Researcher: The target is the acyl-coenzyme A thioesterase PaaI from Actinomycetes, possibly one domain of it: MTEMLAADRSRGRLGIHGTDVGQGKASAYLTVEPDMVNGIEVVHGGFVFALADYAFACAANSVLPRVATVDAQISFLAPARLGETLVAEAVVSFTGGRRIIVDVTVTTADRTVALFRGTGRTMGGPTR

The starting binder is an antibody Fv: VH: EVQLVQSGAEVKKPGASVKVSCKASGYTFTFSFMHWVRQAPGQGLEWIGGILVGAGSTIYRRKFQGRVTMTADTSTSTVYMELSSLRSEDTAVYYCARDYFFSIDYWGQGTLVTVSS VL: DVQVTQSPSSLSASVGDRVTITCRSSQSVDPYLPGLKLSWYLHKPGKAPQLLIYEASNRASGVPDRFSGSGSGTDFTLTISSLQPEDFATYYCMQKNRQDLTFGQGTKVEIK

This is the structural model for those sequences.
Amino acid sequence: MTEMLAADRSRGRLGIHGTDVGQGKASAYLTVEPDMVNGIEVVHGGFVFALADYAFACAANSVLPRVATVDAQISFLAPARLGETLVAEAVVSFTGGRRIIVDVTVTTADRTVALFRGTGRTMGGPTR
Amino acid sequence: EVQLVQSGAEVKKPGASVKVSCKASGYTFTFSFMHWVRQAPGQGLEWIGGILVGAGSTIYRRKFQGRVTMTADTSTSTVYMELSSLRSEDTAVYYCARDYFFSIDYWGQGTLVTVSS
Amino acid sequence: DVQVTQSPSSLSASVGDRVTITCRSSQSVDPYLPGLKLSWYLHKPGKAPQLLIYEASNRASGVPDRFSGSGSGTDFTLTISSLQPEDFATYYCMQKNRQDLTFGQGTKVEIK
């Protein structure tokens, strides 16, 4: 079982589903459920962040083994509401030594909800 | 190997509807986005819309909004496109096409739909 | 919303010629991923379209070296360095904007 499949099981509690993973790329989605929204039915930013972070991790680990998050930044550009499907698309933009940078765009069908950049550092693969 | 196999050619009268199928194999269907693209005689490629199979969510080109419905059946790995209120200008070859990140990497063989009185 | 314009609409060329086709988008699509959502397709009558170039400049598997793509932002170019008999076809650029796609109107390359 790949690390991505194991991470997917931990993400199940957040309603995050992976779609594609390629070399240095990943996508994932989340459909906004009632327990994810505030009192005006707008998704909490934490779920948007978690979706982007999942896509980041999938893309990064497709290139380097056991990537740990060093930092991440998200800019929320538009709200997402109950019943909408959010799609995260992640692309590795830099690798150098143990470092990796991944950009993630989170969208709905008609707007960009968030832009995310994460920096990771490989902890190395299993020895032996 | 990835394959997208479409239903056969259709002849329809104006005002009717057509439903074209696209059966996918060779990859994980539930994790994919599928587009529909058409080409009328003497014209270029025209995007109609697409469906995120796992979520069932759709996006349609504004021109087709209200006349097109896209659905997916995960038990048969098949995507459908239904176009209603057909006109002669809807005569075209219709393609299903798999989205892979930022491009289309696989296309169905095409389905000719002819609308004539 | 996004418009994609190809130039020229058609051209005539001889085997061995260098051919250049341009594609201009009305908007840069993604502030973090400019140009990565631009691809080029070859289309011959009776066949499905074929991916040539993805992410503006990467050749798809099995595509000959004579095909190259370049550009960023709103301006992109497909170049065929030495036209071969099998290259007479219609060429399309396509831009993905979020989940929707926009094709250029096509460029027909004909033998002179």
């Amino acid at each position: 079982m790949t690390e991505m499949l194991a991470a997917d099981r931990s993400r199940g509690r957040l309603g995050i589903h992976g779609t594609d993973v390629g070399q240095g790329k990943a996508s994932a989605y989340l459909t906004v459920e009632p327990d994810m929204v505030n009192g005006i039915e707008v998704v909490h930013g934490g779920f948007v962040f978690a979706l982007a972070d999942y896509a980041f991790a999938c893309a990064a680990n497709s290139v380097l083994p056991r990537v740990a998050t060093v930092d991440a930044q998200i800019s929320f550009l538009a709200p997402a509401r109950l019943g909408e499907t959010l799609v995260a698309e992640a692309v590795v933009s830099f690798t150098g030594g143990r470092r990796i940078i991944v950009d993630v765009t989170v969208t709905t069908a008609d707007r960009t909800v968030a832009l995310f950049r994460g920096t990771g550092r490989t902890m190395g693969g299993p020895t032996r | 190997e990835v394959q997208l196999v479409q239903s056969g050619a259709e002849v329809k009268k104006p005002g009717a509807s057509v439903k074209v199928s696209c059966k996918a194999s060779g990859y994980t269907f539930t994790f994919s986005f599928m587009h529909w693209v058409r080409q009328a005689p003497g014209q270029g490629l025209e995007w109609i819309g697409g469906i995120l199979v796992g979520a069932g969510s759709t996006i349609y080109r504004r021109k087709f909004q209200g006349r097109v419905t896209m659905t997916a059946d995960t038990s048969t790995s098949t995507v459908y496109m239904e176009l209603s209120s057909l006109r002669s200008e809807d005569t075209a070859v219709y393609y299903c096409a798999r989205d892979y990140f930022f491009s289309i990497d696989y296309w169905g063989q095409g389905t000719l739909v002819t609308v004539s009185s | 919303d996004v418009q994609v314009t190809q130039s020229p609409s058609s051209l005539s060329a001889s085997v061995g010629d260098r051919v250049t086709i341009t594609c201009r988008s009305s908007q840069s699509v993604d502030p973090y991923l400019p140009g990565l959502k631009l691809s080029w397709y070859l289309h011959k009558p009776g066949k499905a379209p074929q991916l040539l170039i993805y992410e503006a400049s990467n050749r798809a598997s099995g595509v000959p070296d004579r095909f190259s793509g370049s550009g960023s932002g709103t301006d992109f170019t497909l170049t065929i360095s030495s036209l071969q008999p099998e290259d007479f076809a219609t060429y399309y650029c396509m831009q993905k904007n979020r989940q929707d796609l926009t094709f250029g109107q096509g460029t027909k390359v004909e033998i002179k």

Where does it sit?

Modeller: On a stretch of target strands and the loop at A109 and D110. Binder residues carry H: or L: for the heavy or light chain, target residues have no prefix, and numbering is sequential along each chain.

The heavy chain lies against T19 to G22, K25, A26 and Y29, and also reaches V91 and A109. The light chain covers V91, D103, L115 and the region from T107 to R111. Salt bridges join L:K37 and L:K96 to E89, and L:E55 to K25. All structures and outcomes here are computed predictions, not measurements. Each trial is compared with the reference, the best design so far, beginning with the starting Fv.

Researcher: What does L:K96G in CDR-L3 do?

Modeller: It scores far below the reference. The lysine pairs with E89, and glycine offers neither its charge nor its reach. The variant cannot be placed reliably on the target, so blaming the lost salt bridge is an inference. Glycine could also loosen the loop.

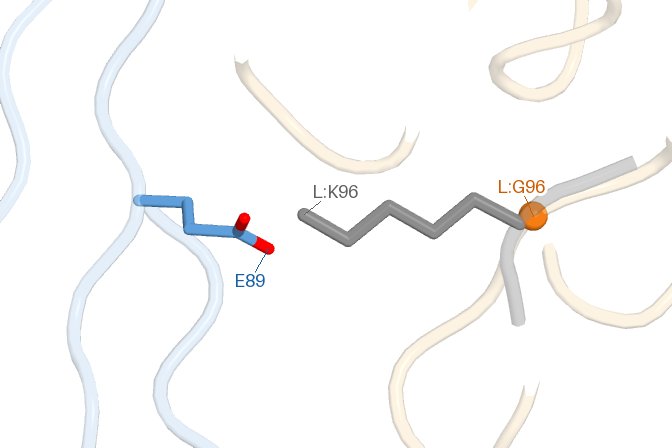
L:K96G near target E89, laid onto the reference pose, with the old side chain gray, the new residue orange and the target blue. Dashes in these pictures mark polar contacts in a single prediction; the description keeps to bonds found in a majority of the models.

Researcher: And L:R98Q, in the same loop?

Modeller: That ranks far lower too. The arginine rests against T107, D110 and R111, while the glutamine variant has no dependable pose. Glutamine is shorter and neutral, which may suit the surroundings of acidic D110 less well.

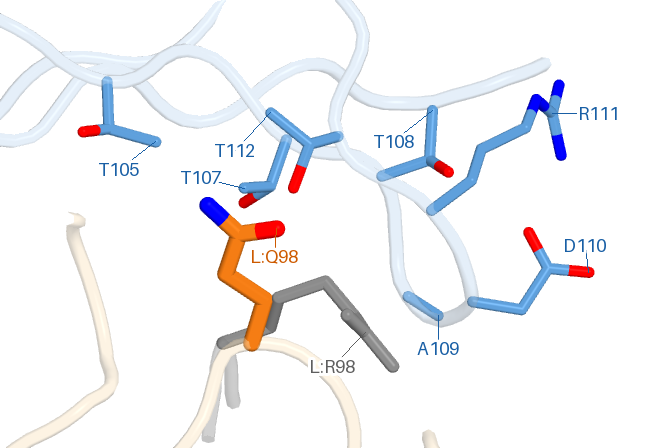
L:R98Q laid onto the reference pose, with target T105 and T107 to T112.

Researcher: How does H:F31S in CDR-H1 fare?

Modeller: It scores above the starting design and becomes the reference. Serine touches T19 just as phenylalanine does, and elsewhere L:L36 gains contact with V91. A small polar side chain may be a better neighbour for this threonine than a bulky ring.

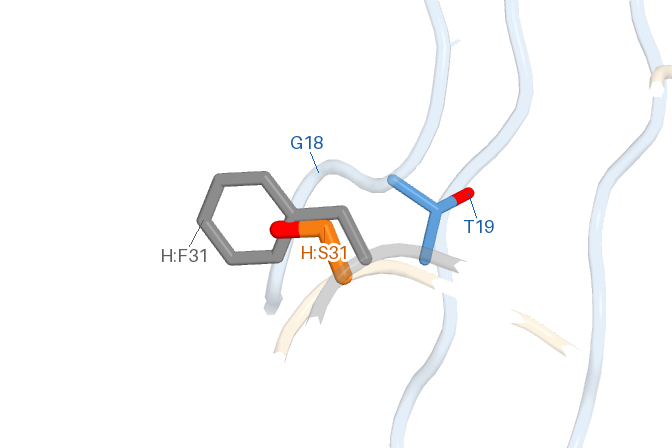
H:F31S beside target G18 and T19.

Researcher: What about H:S57D in CDR-H2?

Modeller: It ranks far lower than the new reference. Serine only grazes T85, whereas aspartate forms a hydrogen bond to it, so the contacts do not explain the drop. Possibly, taking water away from a charged group costs more than the bond returns.

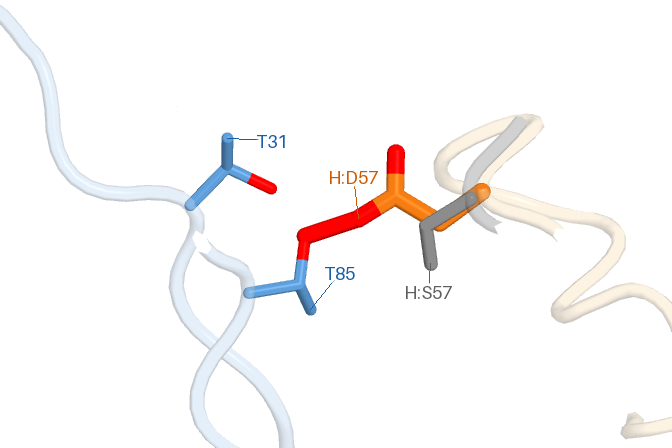
H:S57D with target T31 and T85.

Researcher: And H:G54Q nearby?

Modeller: The variant scores far below the reference. The glycine backbone makes a hydrogen bond to Y29, and with glutamine the placement of the Fv becomes uncertain. The loop may need a backbone shape that glycine adopts easily, or may lack room for a side chain.

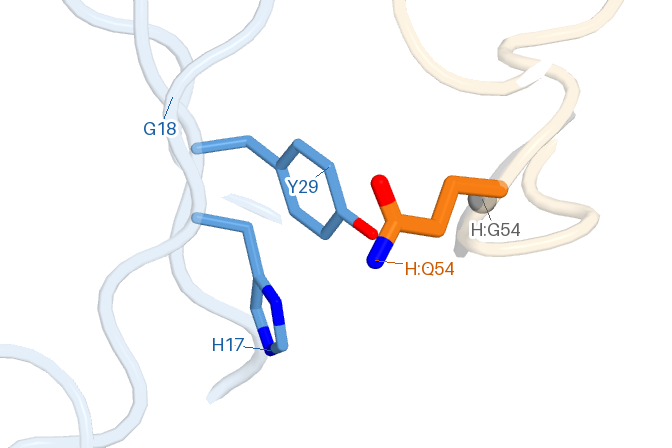
H:G54Q laid onto the reference pose, with target H17, G18 and Y29.

Researcher: What happens with L:R98E?

Modeller: It ranks far lower. No trustworthy pose emerges to show what replaces the arginine's contacts with T107, D110 and R111. Glutamate might repel D110, but neutral glutamine also fares badly, so losing the arginine is the simpler explanation.

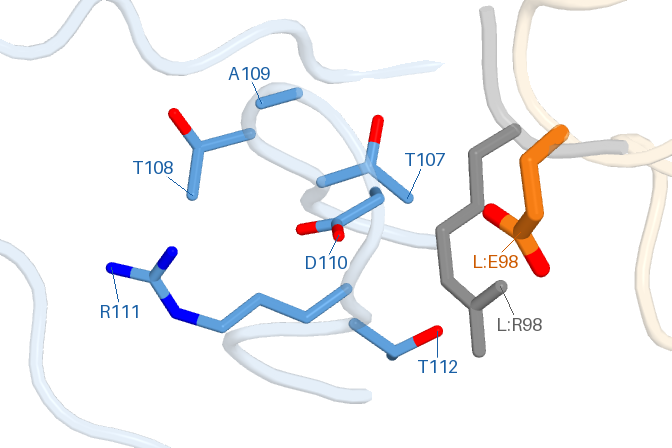
L:R98E with target T107 to T112.

Researcher: And the pair L:K96N/L:R98N?

Modeller: Together they score far below the reference. Short, neutral side chains replace both the lysine that pairs with E89 and the arginine beside D110, and the resulting pose is unreliable. The effects cannot be separated here, though they agree with the single mutations at both positions.

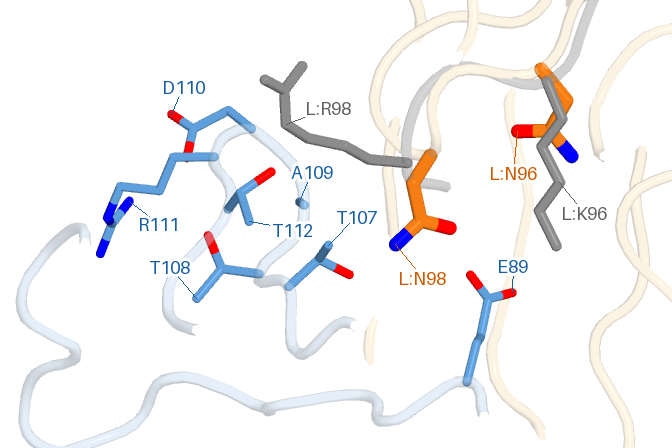
L:K96N/L:R98N laid onto the reference pose, with target E89 and T107 to T112.

Researcher: What does H:Y100Q do in CDR-H3?

Modeller: It ranks about level, so the reference keeps its tyrosine. The ring lies against D20, which glutamine hardly reaches. That suggests this particular contact contributes little.

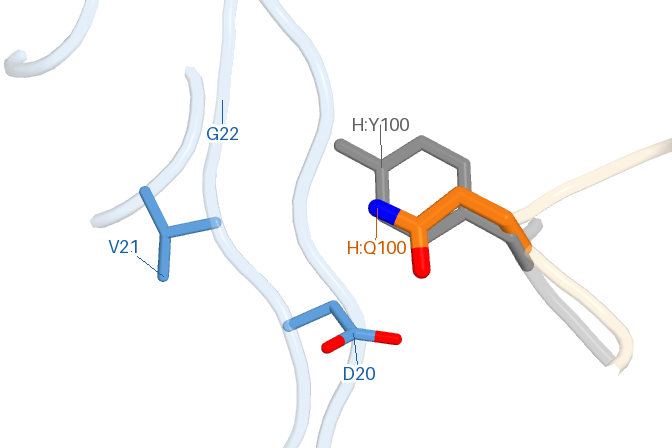
H:Y100Q beside target D20, V21 and G22.

Researcher: How about H:L52I/L:Q99R, in CDR-H2 and CDR-L3?

Modeller: This pair ranks higher and joins H:F31S in the reference. Isoleucine keeps the leucine's contact with Y29. At L:99, the glutamine's hydrogen bond to the T108 backbone gives way to one from arginine to the T85 backbone, with the long side chain lying along T108 and A109.

Elsewhere, H:S57 settles against T85 and the H:F101 backbone gains a hydrogen bond to D20. However, L:L36 leaves V91, and H:D99 comes close to the similarly charged D20. Arginine's reach may help, but neither mutation can take the credit alone.

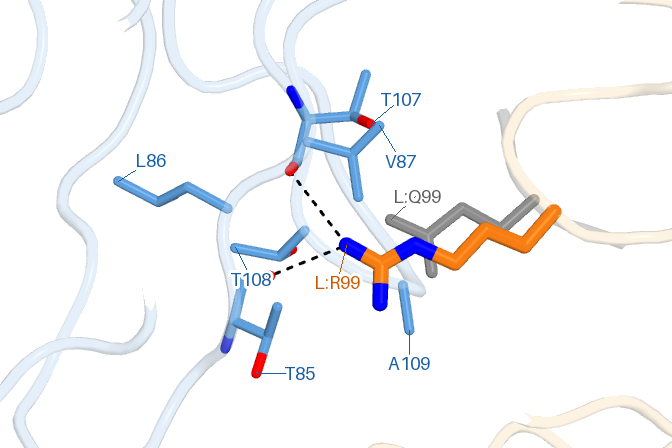
L:Q99R with target T85 to V87 and T107 to A109.

Researcher: What comes of H:I52Y?

Modeller: It scores far below the reference. Isoleucine sits against Y29, but the tyrosine variant yields no convincing arrangement. Since leucine and isoleucine both fit there, the larger ring may be too bulky.

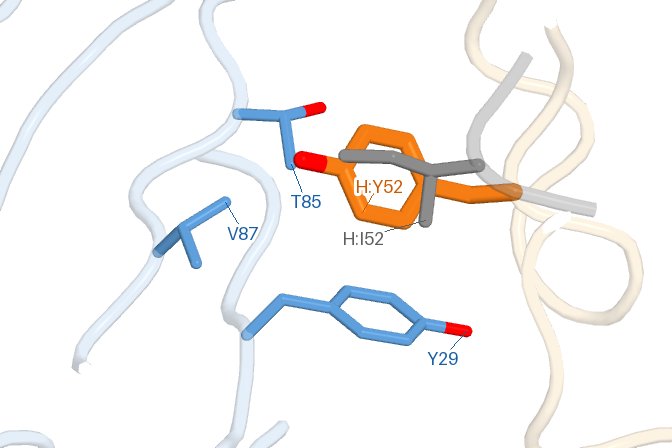
H:I52Y with target Y29, T85 and V87.

Researcher: And H:Y100R/L:R99L?

Modeller: That combination ranks far lower. Arginine at H:100 merely brushes D20 and V21, where tyrosine rests on D20. Leucine at L:99 touches V87 and A109, but loses T108 and the hydrogen bond to the T85 backbone. Meanwhile H:S57 gains a hydrogen bond to T31, and H:F101 trades A26 for G22. The loss of the polar contact at L:99 may matter, but either mutation could be responsible.

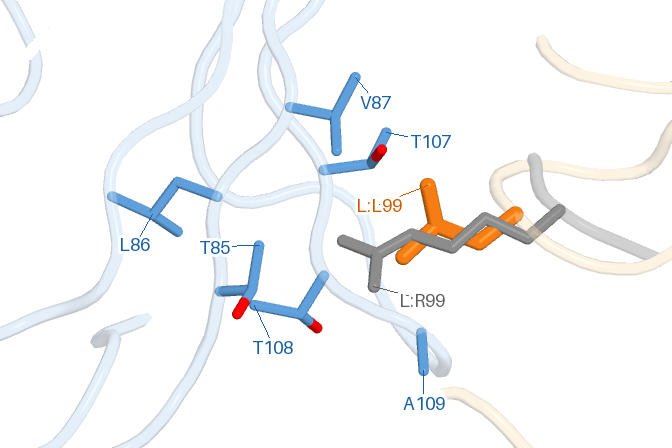
L:R99L with target T85 to V87 and T107 to A109.

Researcher: What about H:S31F/L:R99Q, which restores two starting residues?

Modeller: It scores below the reference. H:31 touches T19 either way. Glutamine gives up the bond to T85, but lies against V87, T108 and A109 and forms hydrogen bonds to T107 and to the backbones of T107 and T108. The H:G54 backbone gains a bond to Y29, the H:F101 backbone loses its bond to D20, and H:D99 moves away from D20.

Extra hydrogen bonds evidently do not guarantee a higher rank. The trial supports keeping H:S31 and L:R99 together, without telling their effects apart.

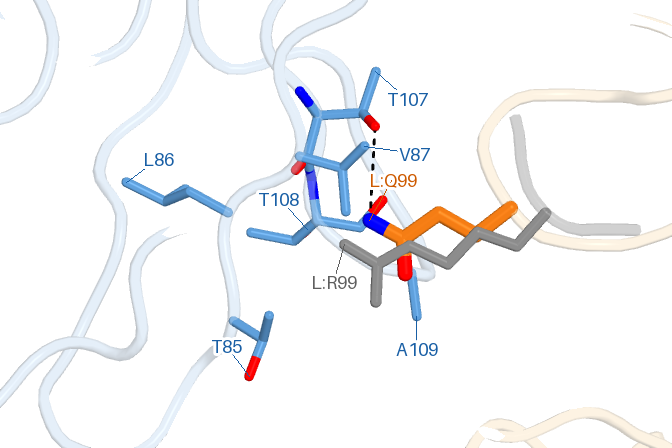
L:R99Q with target T85 to V87 and T107 to A109.

Researcher: How does H:D99L in CDR-H3 fare?

Modeller: It ranks higher and is carried into the reference. Aspartate puts a negative charge near D20, whereas leucine is neutral and scarcely meets it. H:F33 also gains contact with T19. The benefit probably comes from relieving repulsion, since leucine itself adds so little contact.

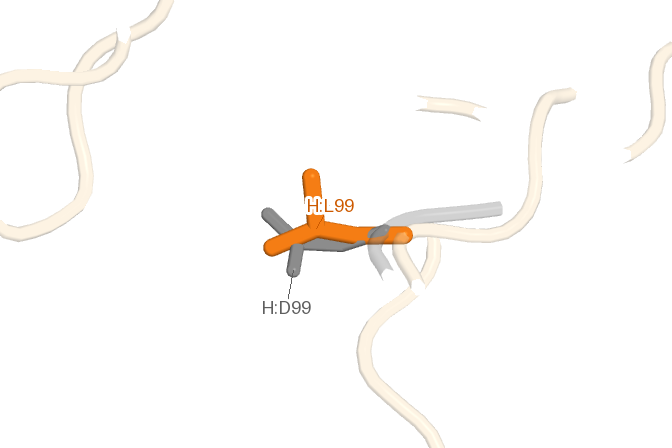
H:D99L, with no target residue close enough to be drawn.

Researcher: And H:F101Y, further along that loop?

Modeller: It scores below the reference. Tyrosine keeps the backbone hydrogen bond to D20 and the packing against D20, V21, K25 and A26, and adds hydrogen bonds to the backbones of V21, G22 and K25. Across the interface, L:D30 loses its bond to T105, along with its unfavorable closeness to E89, and L:P31 leaves L115. Accommodating the hydroxyl may shift the Fv at the light chain's expense.

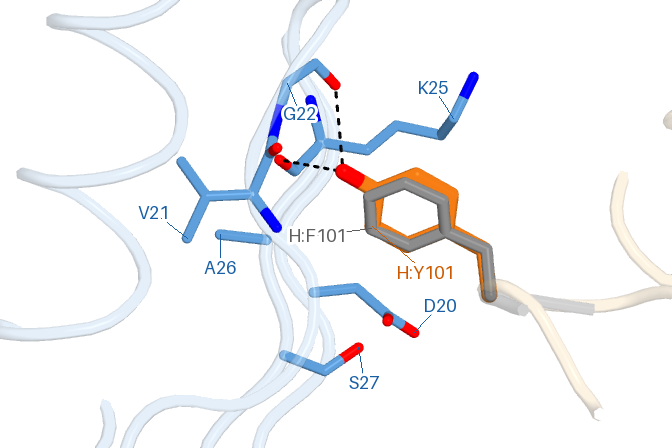
H:F101Y with target D20 to G22 and K25 to S27.

Researcher: What does H:F101K/L:D30P do, in CDR-H3 and CDR-L1?

Modeller: The pair ranks far lower. Lysine keeps the backbone bond to D20, bonds to the G22 backbone and touches G22 and K25, but lacks the ring's packing on D20, V21 and A26. Proline removes the aspartate's charge near E89 and its bond to T105, and makes no lasting target contact. L:P31 also loses L115, and L:Y32 loses V104. Both the missing ring and a reshaped CDR-L1 are plausible causes.

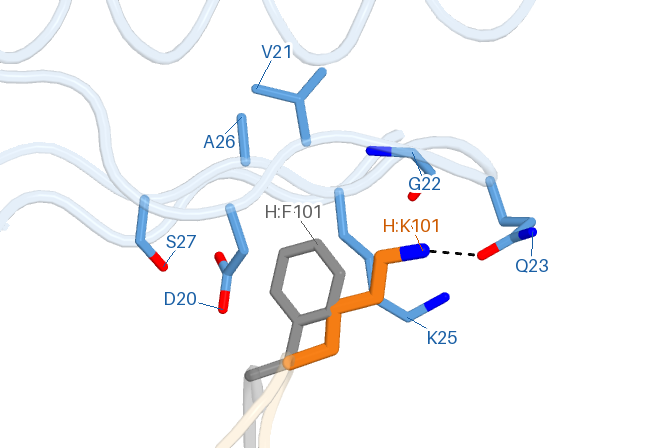
H:F101K with target D20 to Q23 and K25 to S27.

Researcher: Which design comes out best overall?

Modeller: The one carrying H:F31S/H:L52I/H:D99L/L:Q99R. It ranks far higher than the start, and its interface is predicted with confidence. Its sequence is: VH: EVQLVQSGAEVKKPGASVKVSCKASGYTFTSSFMHWVRQAPGQGLEWIGGIIVGAGSTIYRRKFQGRVTMTADTSTSTVYMELSSLRSEDTAVYYCARLYFFSIDYWGQGTLVTVSS VL: DVQVTQSPSSLSASVGDRVTITCRSSQSVDPYLPGLKLSWYLHKPGKAPQLLIYEASNRASGVPDRFSGSGSGTDFTLTISSLQPEDFATYYCMQKNRRDLTFGQGTKVEIK

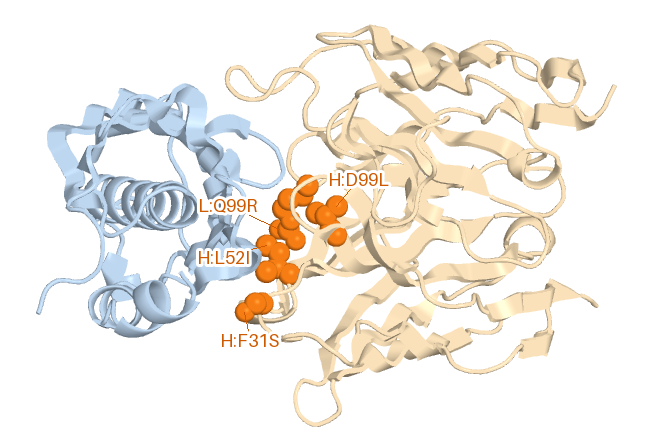
The whole final complex, with the target pale blue, the binder pale orange and the side chains that differ from the start as orange spheres.

Researcher: So what does this target want from a binder?

Modeller: The predictions favor long, positive side chains at L:96, facing E89, and at L:98, beside D110. They favor phenylalanine at H:101 against D20, V21, K25 and A26, an aliphatic residue at H:52 against Y29, and glycine at H:54. The modelled interface also rests on the salt bridges from L:K37 to E89 and L:E55 to K25, and on hydrophobic contacts with V91 and L115, though no trial varies those binder residues.

Small serines are preferred at H:31 by T19 and at H:57 by T85, and neutral leucine at H:99 near D20. Arginine is favored at L:99, but only on the evidence of paired mutations, and in the final model it retains just its contact with A109. H:100 tolerates glutamine in place of tyrosine.

The predictions argue against aspartate at H:57 or H:99, added bulk at H:52 or H:54, and removing the basic residues at L:96 and L:98. They also caution against choosing a mutation for its new hydrogen bonds alone, without checking what the rest of the interface gives up.